User: The target is a PAS domain-containing protein from an Actinomycetes bacterium: MSNLATPAFLVGLDGTLVFYNEAAAELLGVGFEEAGPMAAEEWAGRFDPVGIEGEDVPLDELPLGIALIEGRPAHRALRIRAATGEVQTIEATAFPIVGHEGRSGAIAIFWSVAS

The starting binder is a nanobody: QVQLQESGGGLVMTGGSLRLSCAVSGRTDDINVVAWFRQAPGKEREFVSGMIWEGPLTYSADSVKDRFTISRDKTKNTVYLQMNSLKPEDTAVYYCAAIAVLRNPLTGRLRLQFYWGQGTQVTVSS

How does it sit?

Expert: It covers a largely nonpolar face of the target's strands. Numbered sequentially along each chain, binder Val33 and Phe47 meet target Phe95, CDR2 lies over target Pro73, and CDR3 covers target Ala8, Leu10, Phe19 and Ile107. All structures and outcomes here are computed, and none is confirmed by experiment.

User: Does N32S/G50P give better predicted affinity than the parent, meaning the best design so far?

Expert: No, poorer. Binder Asn32 in CDR1 grazes target Ile97 and Ile107, and Gly50 in CDR2 grazes target Phe95. The variant has no reliable placement, so contacts cannot explain the loss.

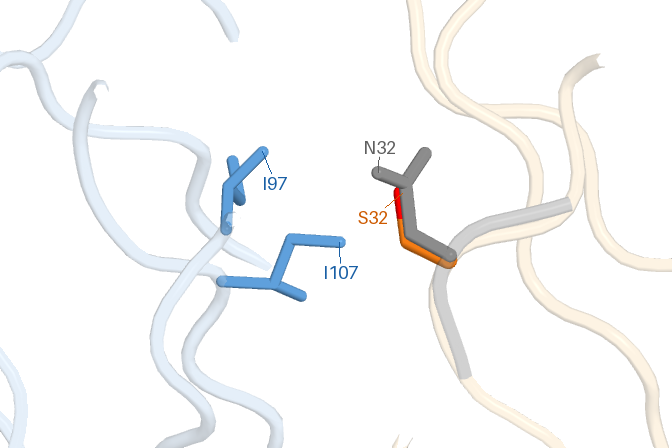
N32S near target Ile97 and Ile107, with the old side chain gray, the new one orange and target residues blue. Throughout, dashed lines are the polar contacts of just the one model drawn; a bond that most other predictions lack is treated as absent in the text.

User: Categorise N32Q/T58S: is it predicted to enhance affinity, reduce it or neither?

Expert: It is predicted to enhance affinity, and becomes the parent. Binder Gln32 rests on target Ile97 and hydrogen-bonds to the Val98 backbone, plausibly through its longer reach. Ser58, like threonine, only brushes target Pro73. Binder Phe47, Ile52 and Leu57 also gain contacts, and neither swap can take sole credit.

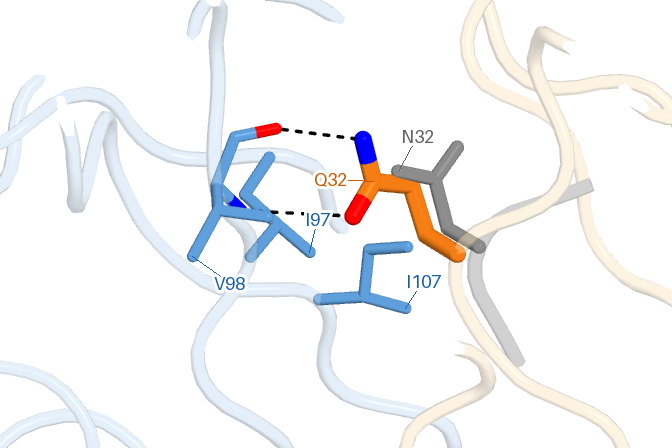
N32Q with target Ile97, Val98 and Ile107.

User: Comment on whether I52L/F114S favours binding.

Expert: It strongly disfavours predicted binding, leaving no dependable pose. In the parent, Ile52 touches target Pro73 and Pro96, while Phe114 in CDR3 covers target Ala8 and Ile109. Small, polar serine probably cannot replace that ring, though leucine may contribute.

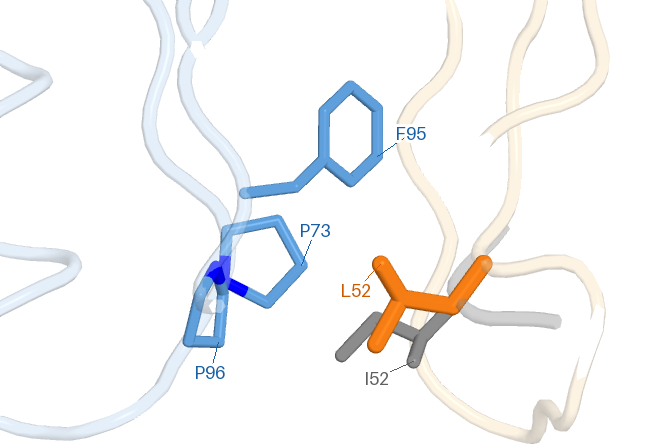
I52L with target Pro73, Phe95 and Pro96.

User: Does G50L/R111N improve on the parent's affinity?

Expert: No, predicted affinity is far poorer, and the placement uncertain. Leucine may crowd target Phe95 where binder Gly50 fits, and asparagine may lose the contact binder Arg111 makes with target Phe19.

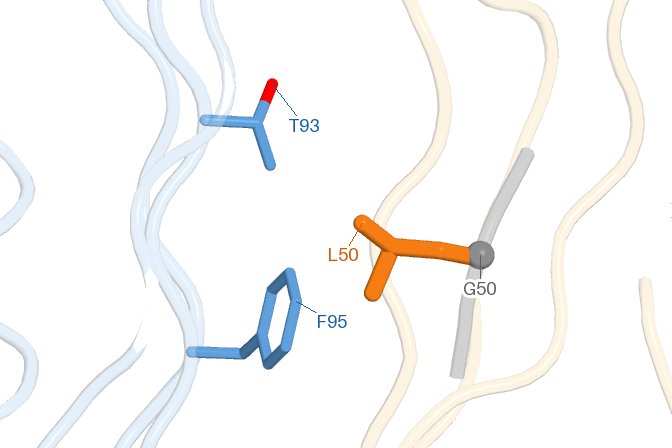
G50L with target Thr93 and Phe95.

User: How would you categorise I52V/W53Y?

Expert: Affinity-enhancing in the prediction, so both swaps carry forward. Binder Val52 keeps target Pro96 and trades Pro73 for Phe95 and Val98, suggesting that a shorter branched side chain suits these strands. Neither residue at binder position 53 makes lasting contact, and Leu57 leaves target Arg72.

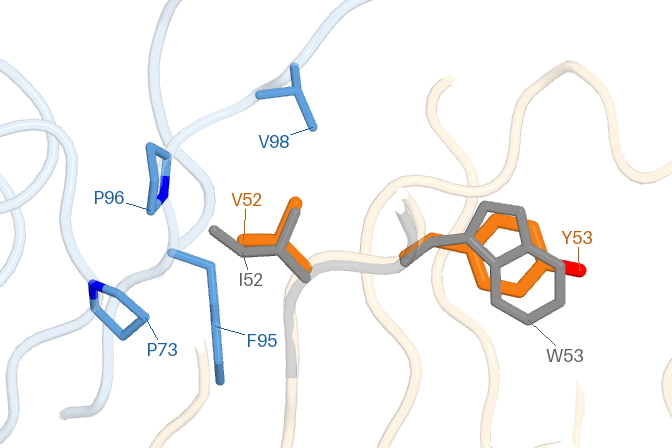
I52V/W53Y with target Pro73, Phe95, Pro96 and Val98.

User: Does V101I/F114V favour or disfavour binding?

Expert: It is expected to disfavour binding heavily. The parent's Val101 meets target Leu10, and its Phe114 meets target Thr6 and Ala8. Valine may be too short at 114, or isoleucine too bulky at 101, but no trustworthy pose settles it.

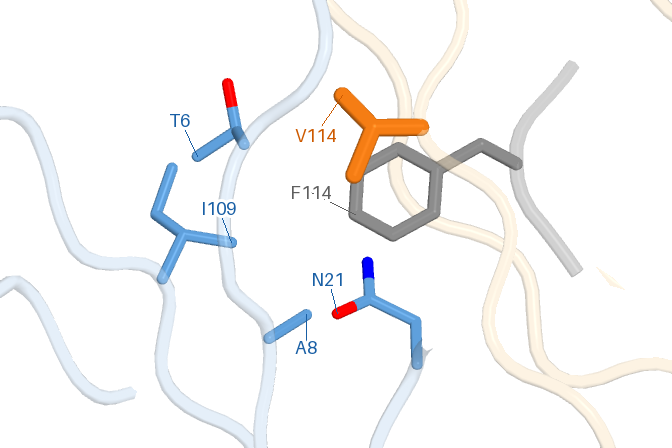
F114V with target Thr6, Ala8 and Ile109.

User: Does E54M/L112N give better affinity than the parent has?

Expert: No, much poorer computed affinity, with no clear pose. Binder Glu54 has no stable contact, whereas Leu112 nestles among target Ala8, Leu10, Phe19 and Ile107. Putting a polar amide in that greasy patch is the likelier cause.

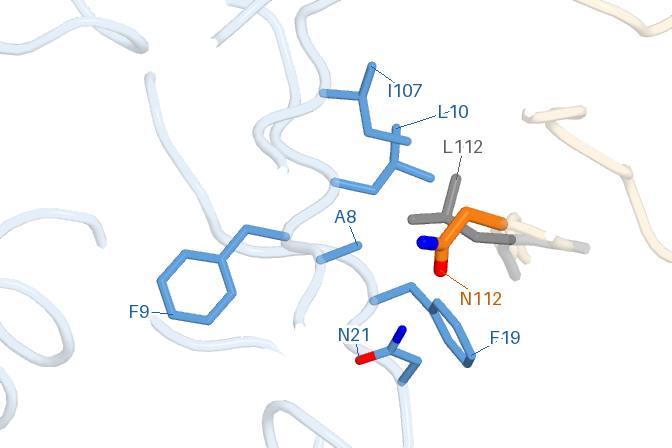
L112N with target Ala8, Leu10, Phe19 and Ile107.

User: Categorise V33L/L57N.

Expert: Affinity-reducing, as modelled. Binder Leu33 keeps target Phe95 and adds Ile107, and Asn57 still meets target Pro73. Binder Tyr59 gains target Phe95 and a hydrogen bond to His75, while Val52 loses target Pro96. These mostly added contacts do not explain the decline.

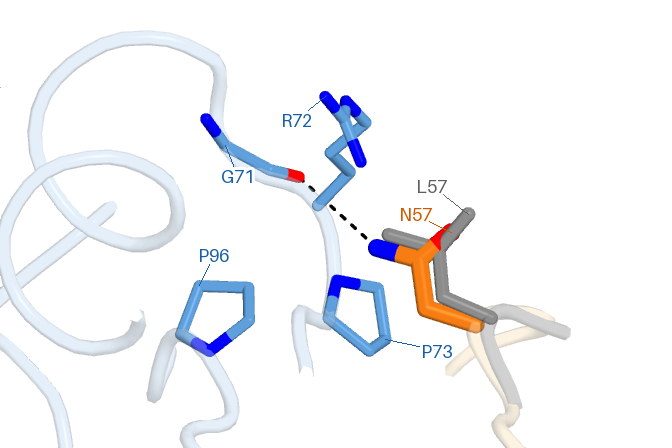
L57N with target Arg72, Pro73 and Pro96.

User: Comment on how E54I/L110N affects binding.

Expert: It disfavours predicted binding. Binder position 54 still lacks a steady partner. Leu110 lies against target Leu10, whereas Asn110 only skims Leu10, Val18 and Phe19, so lost hydrophobic packing may be responsible.

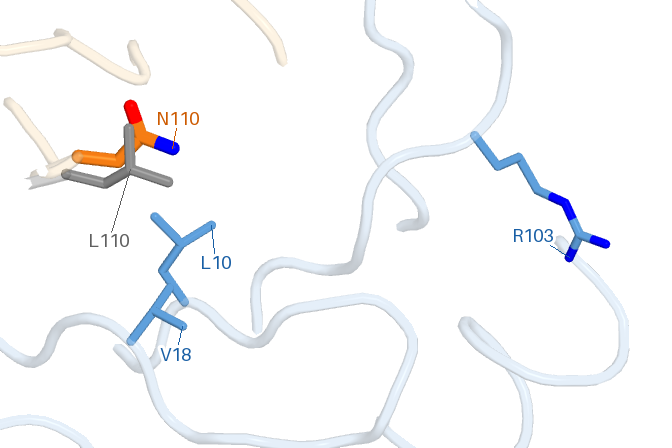
L110N with target Leu10 and Val18.

User: Does D29K/L57P raise affinity over the parent's?

Expert: No, predicted affinity is about equal, and the parent stays. Binder position 29 makes no consistent contact with either charge, and Pro57 sits against target Pro73 as leucine does.

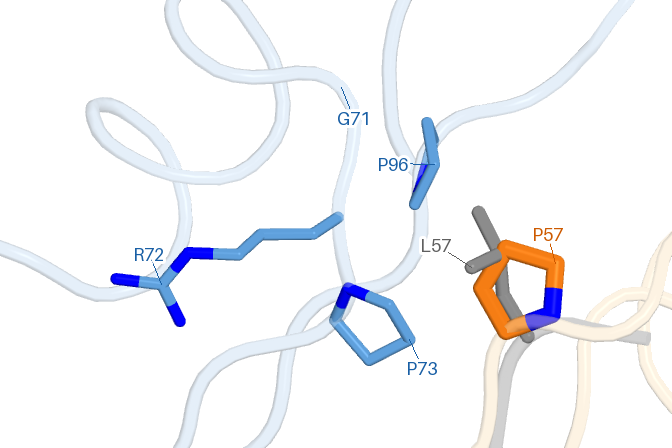
L57P with target Gly71, Arg72 and Pro73.

User: Which category fits S58D/Y59V?

Expert: Affinity-enhancing by prediction, making this variant the parent. Binder Tyr59 leans on target His75, while Val59 engages Pro73, Ala74, His75 and Phe95. Asp58, like serine, hardly reaches target Pro73. A closer fit by compact valine seems likely, although the swaps are not separated.

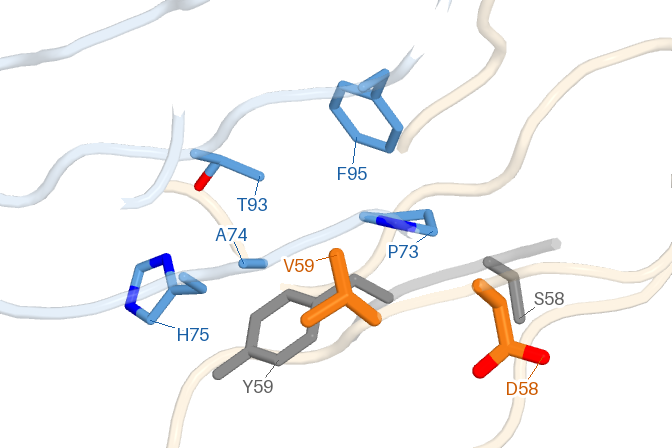
S58D/Y59V with target Pro73, Ala74, His75 and Phe95.

User: Is binding favoured or disfavoured by V59I/L112F?

Expert: Disfavoured, in the prediction. Binder Ile59 loses target His75, while Phe112 keeps leucine's partners and adds target Phe9 and Asn21. Binder Val52 and Leu110 gain contacts, but Gln32 loses target Ile97, and Val101 loses target Leu10 and Ile107. The extra bulk may displace neighbouring side chains.

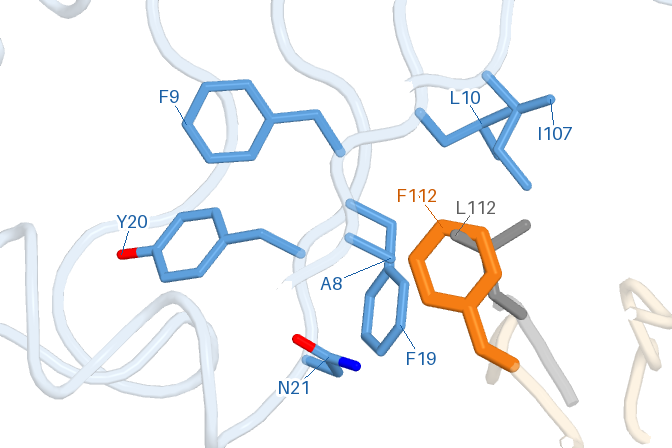
L112F with target Phe9, Leu10, Phe19 and Asn21.

User: Does L57Q/R111K give better affinity?

Expert: No, computed affinity is about the same, so neither swap is kept. Binder Gln57 retains target Pro73 and adds a hydrogen bond to the Gly71 backbone, perhaps merely replacing one with water. Lys111 lies on target Phe19 as arginine does.

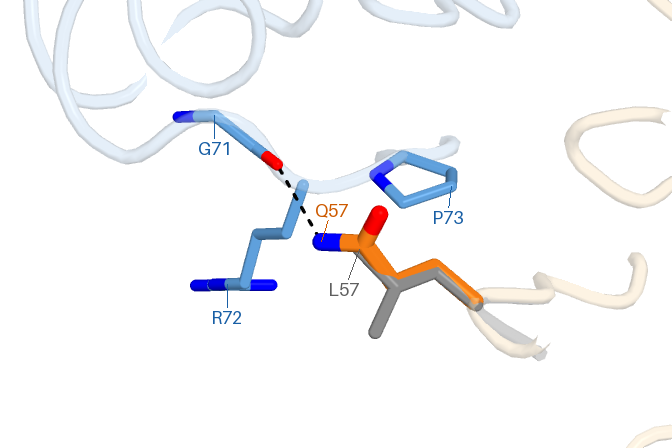
L57Q with target Gly71, Arg72 and Pro73.

User: Categorise Q32E/R109L.

Expert: Affinity-neutral as modelled, leaving the parent in place. Binder Glu32 keeps target Ile97 and loses the Val98 hydrogen bond, but gains packing with Ile107, which may compensate. Binder position 109 has no persistent contact either way.

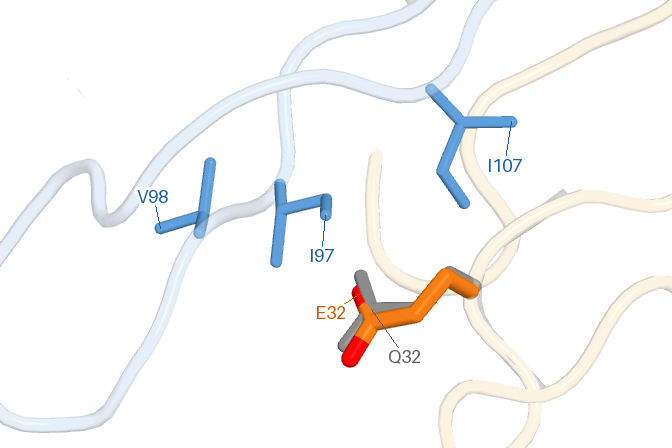
Q32E with target Ile97, Val98 and Ile107.

User: Comment on whether L110V/F114T favours binding.

Expert: It disfavours predicted binding. Binder Val110 still reaches target Leu10, but Thr114 gives up phenylalanine's contacts with target Thr6, Ala8 and Ile109. The missing ring is the probable cause.

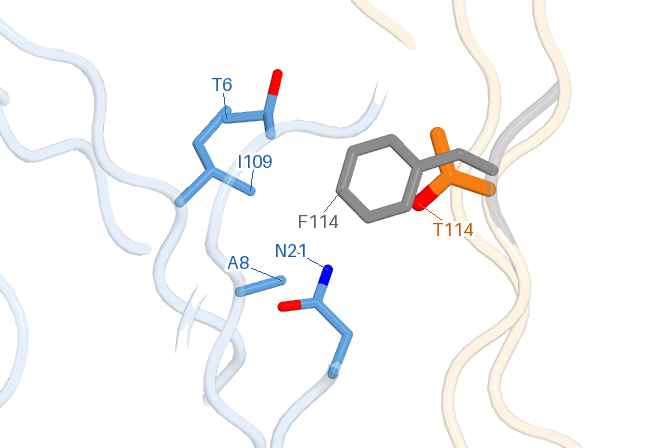
F114T with target Thr6, Ala8 and Ile109.

User: Which design is best overall?

Expert: The one carrying N32Q/I52V/W53Y/T58D/Y59V, which has a confidently modelled interface and far better predicted binding than the start: QVQLQESGGGLVMTGGSLRLSCAVSGRTDDIQVVAWFRQAPGKEREFVSGMVYEGPLDVSADSVKDRFTISRDKTKNTVYLQMNSLKPEDTAVYYCAAIAVLRNPLTGRLRLQFYWGQGTQVTVSS

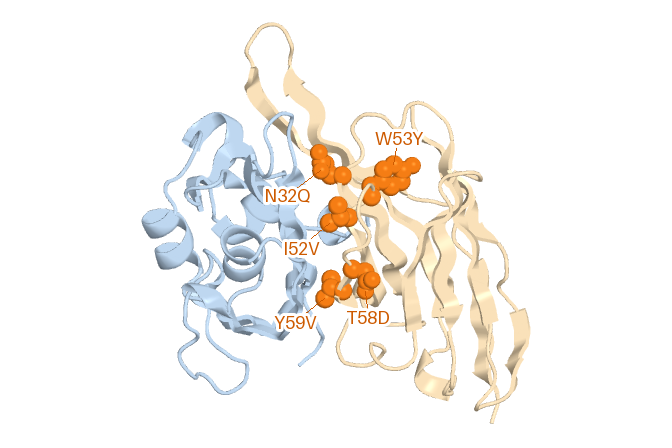
The whole final complex, with the target pale blue, the binder pale orange and side chains that differ from the start as orange spheres.

User: What does this target want from a binder?

Expert: The predictions favour closely fitted nonpolar side chains, though paired swaps make each position's role an inference. In CDR3, they favour Leu112 among target Ala8, Leu10, Phe19 and Ile107, the Phe114 ring over target Thr6, Ala8 and Ile109, and aliphatic Val101 and Leu110 against target Leu10. Binder Val33, Phe37 and Phe47 extend that surface across target Phe95, Ile109 and Trp111.

They also favour compact valines at binder positions 52 and 59, beside target Pro96 and His75 respectively, and a side chain of glutamine's length at 32 to reach target Ile97. Binder position 57 tolerates proline or glutamine, and 111 accepts lysine.

They argue against shrinking binder Phe114, putting asparagine at 110 or 112, enlarging 59 and 112 together, or replacing Gly50 with proline or leucine. Extra contacts or hydrogen bonds alone do not ensure better predicted binding.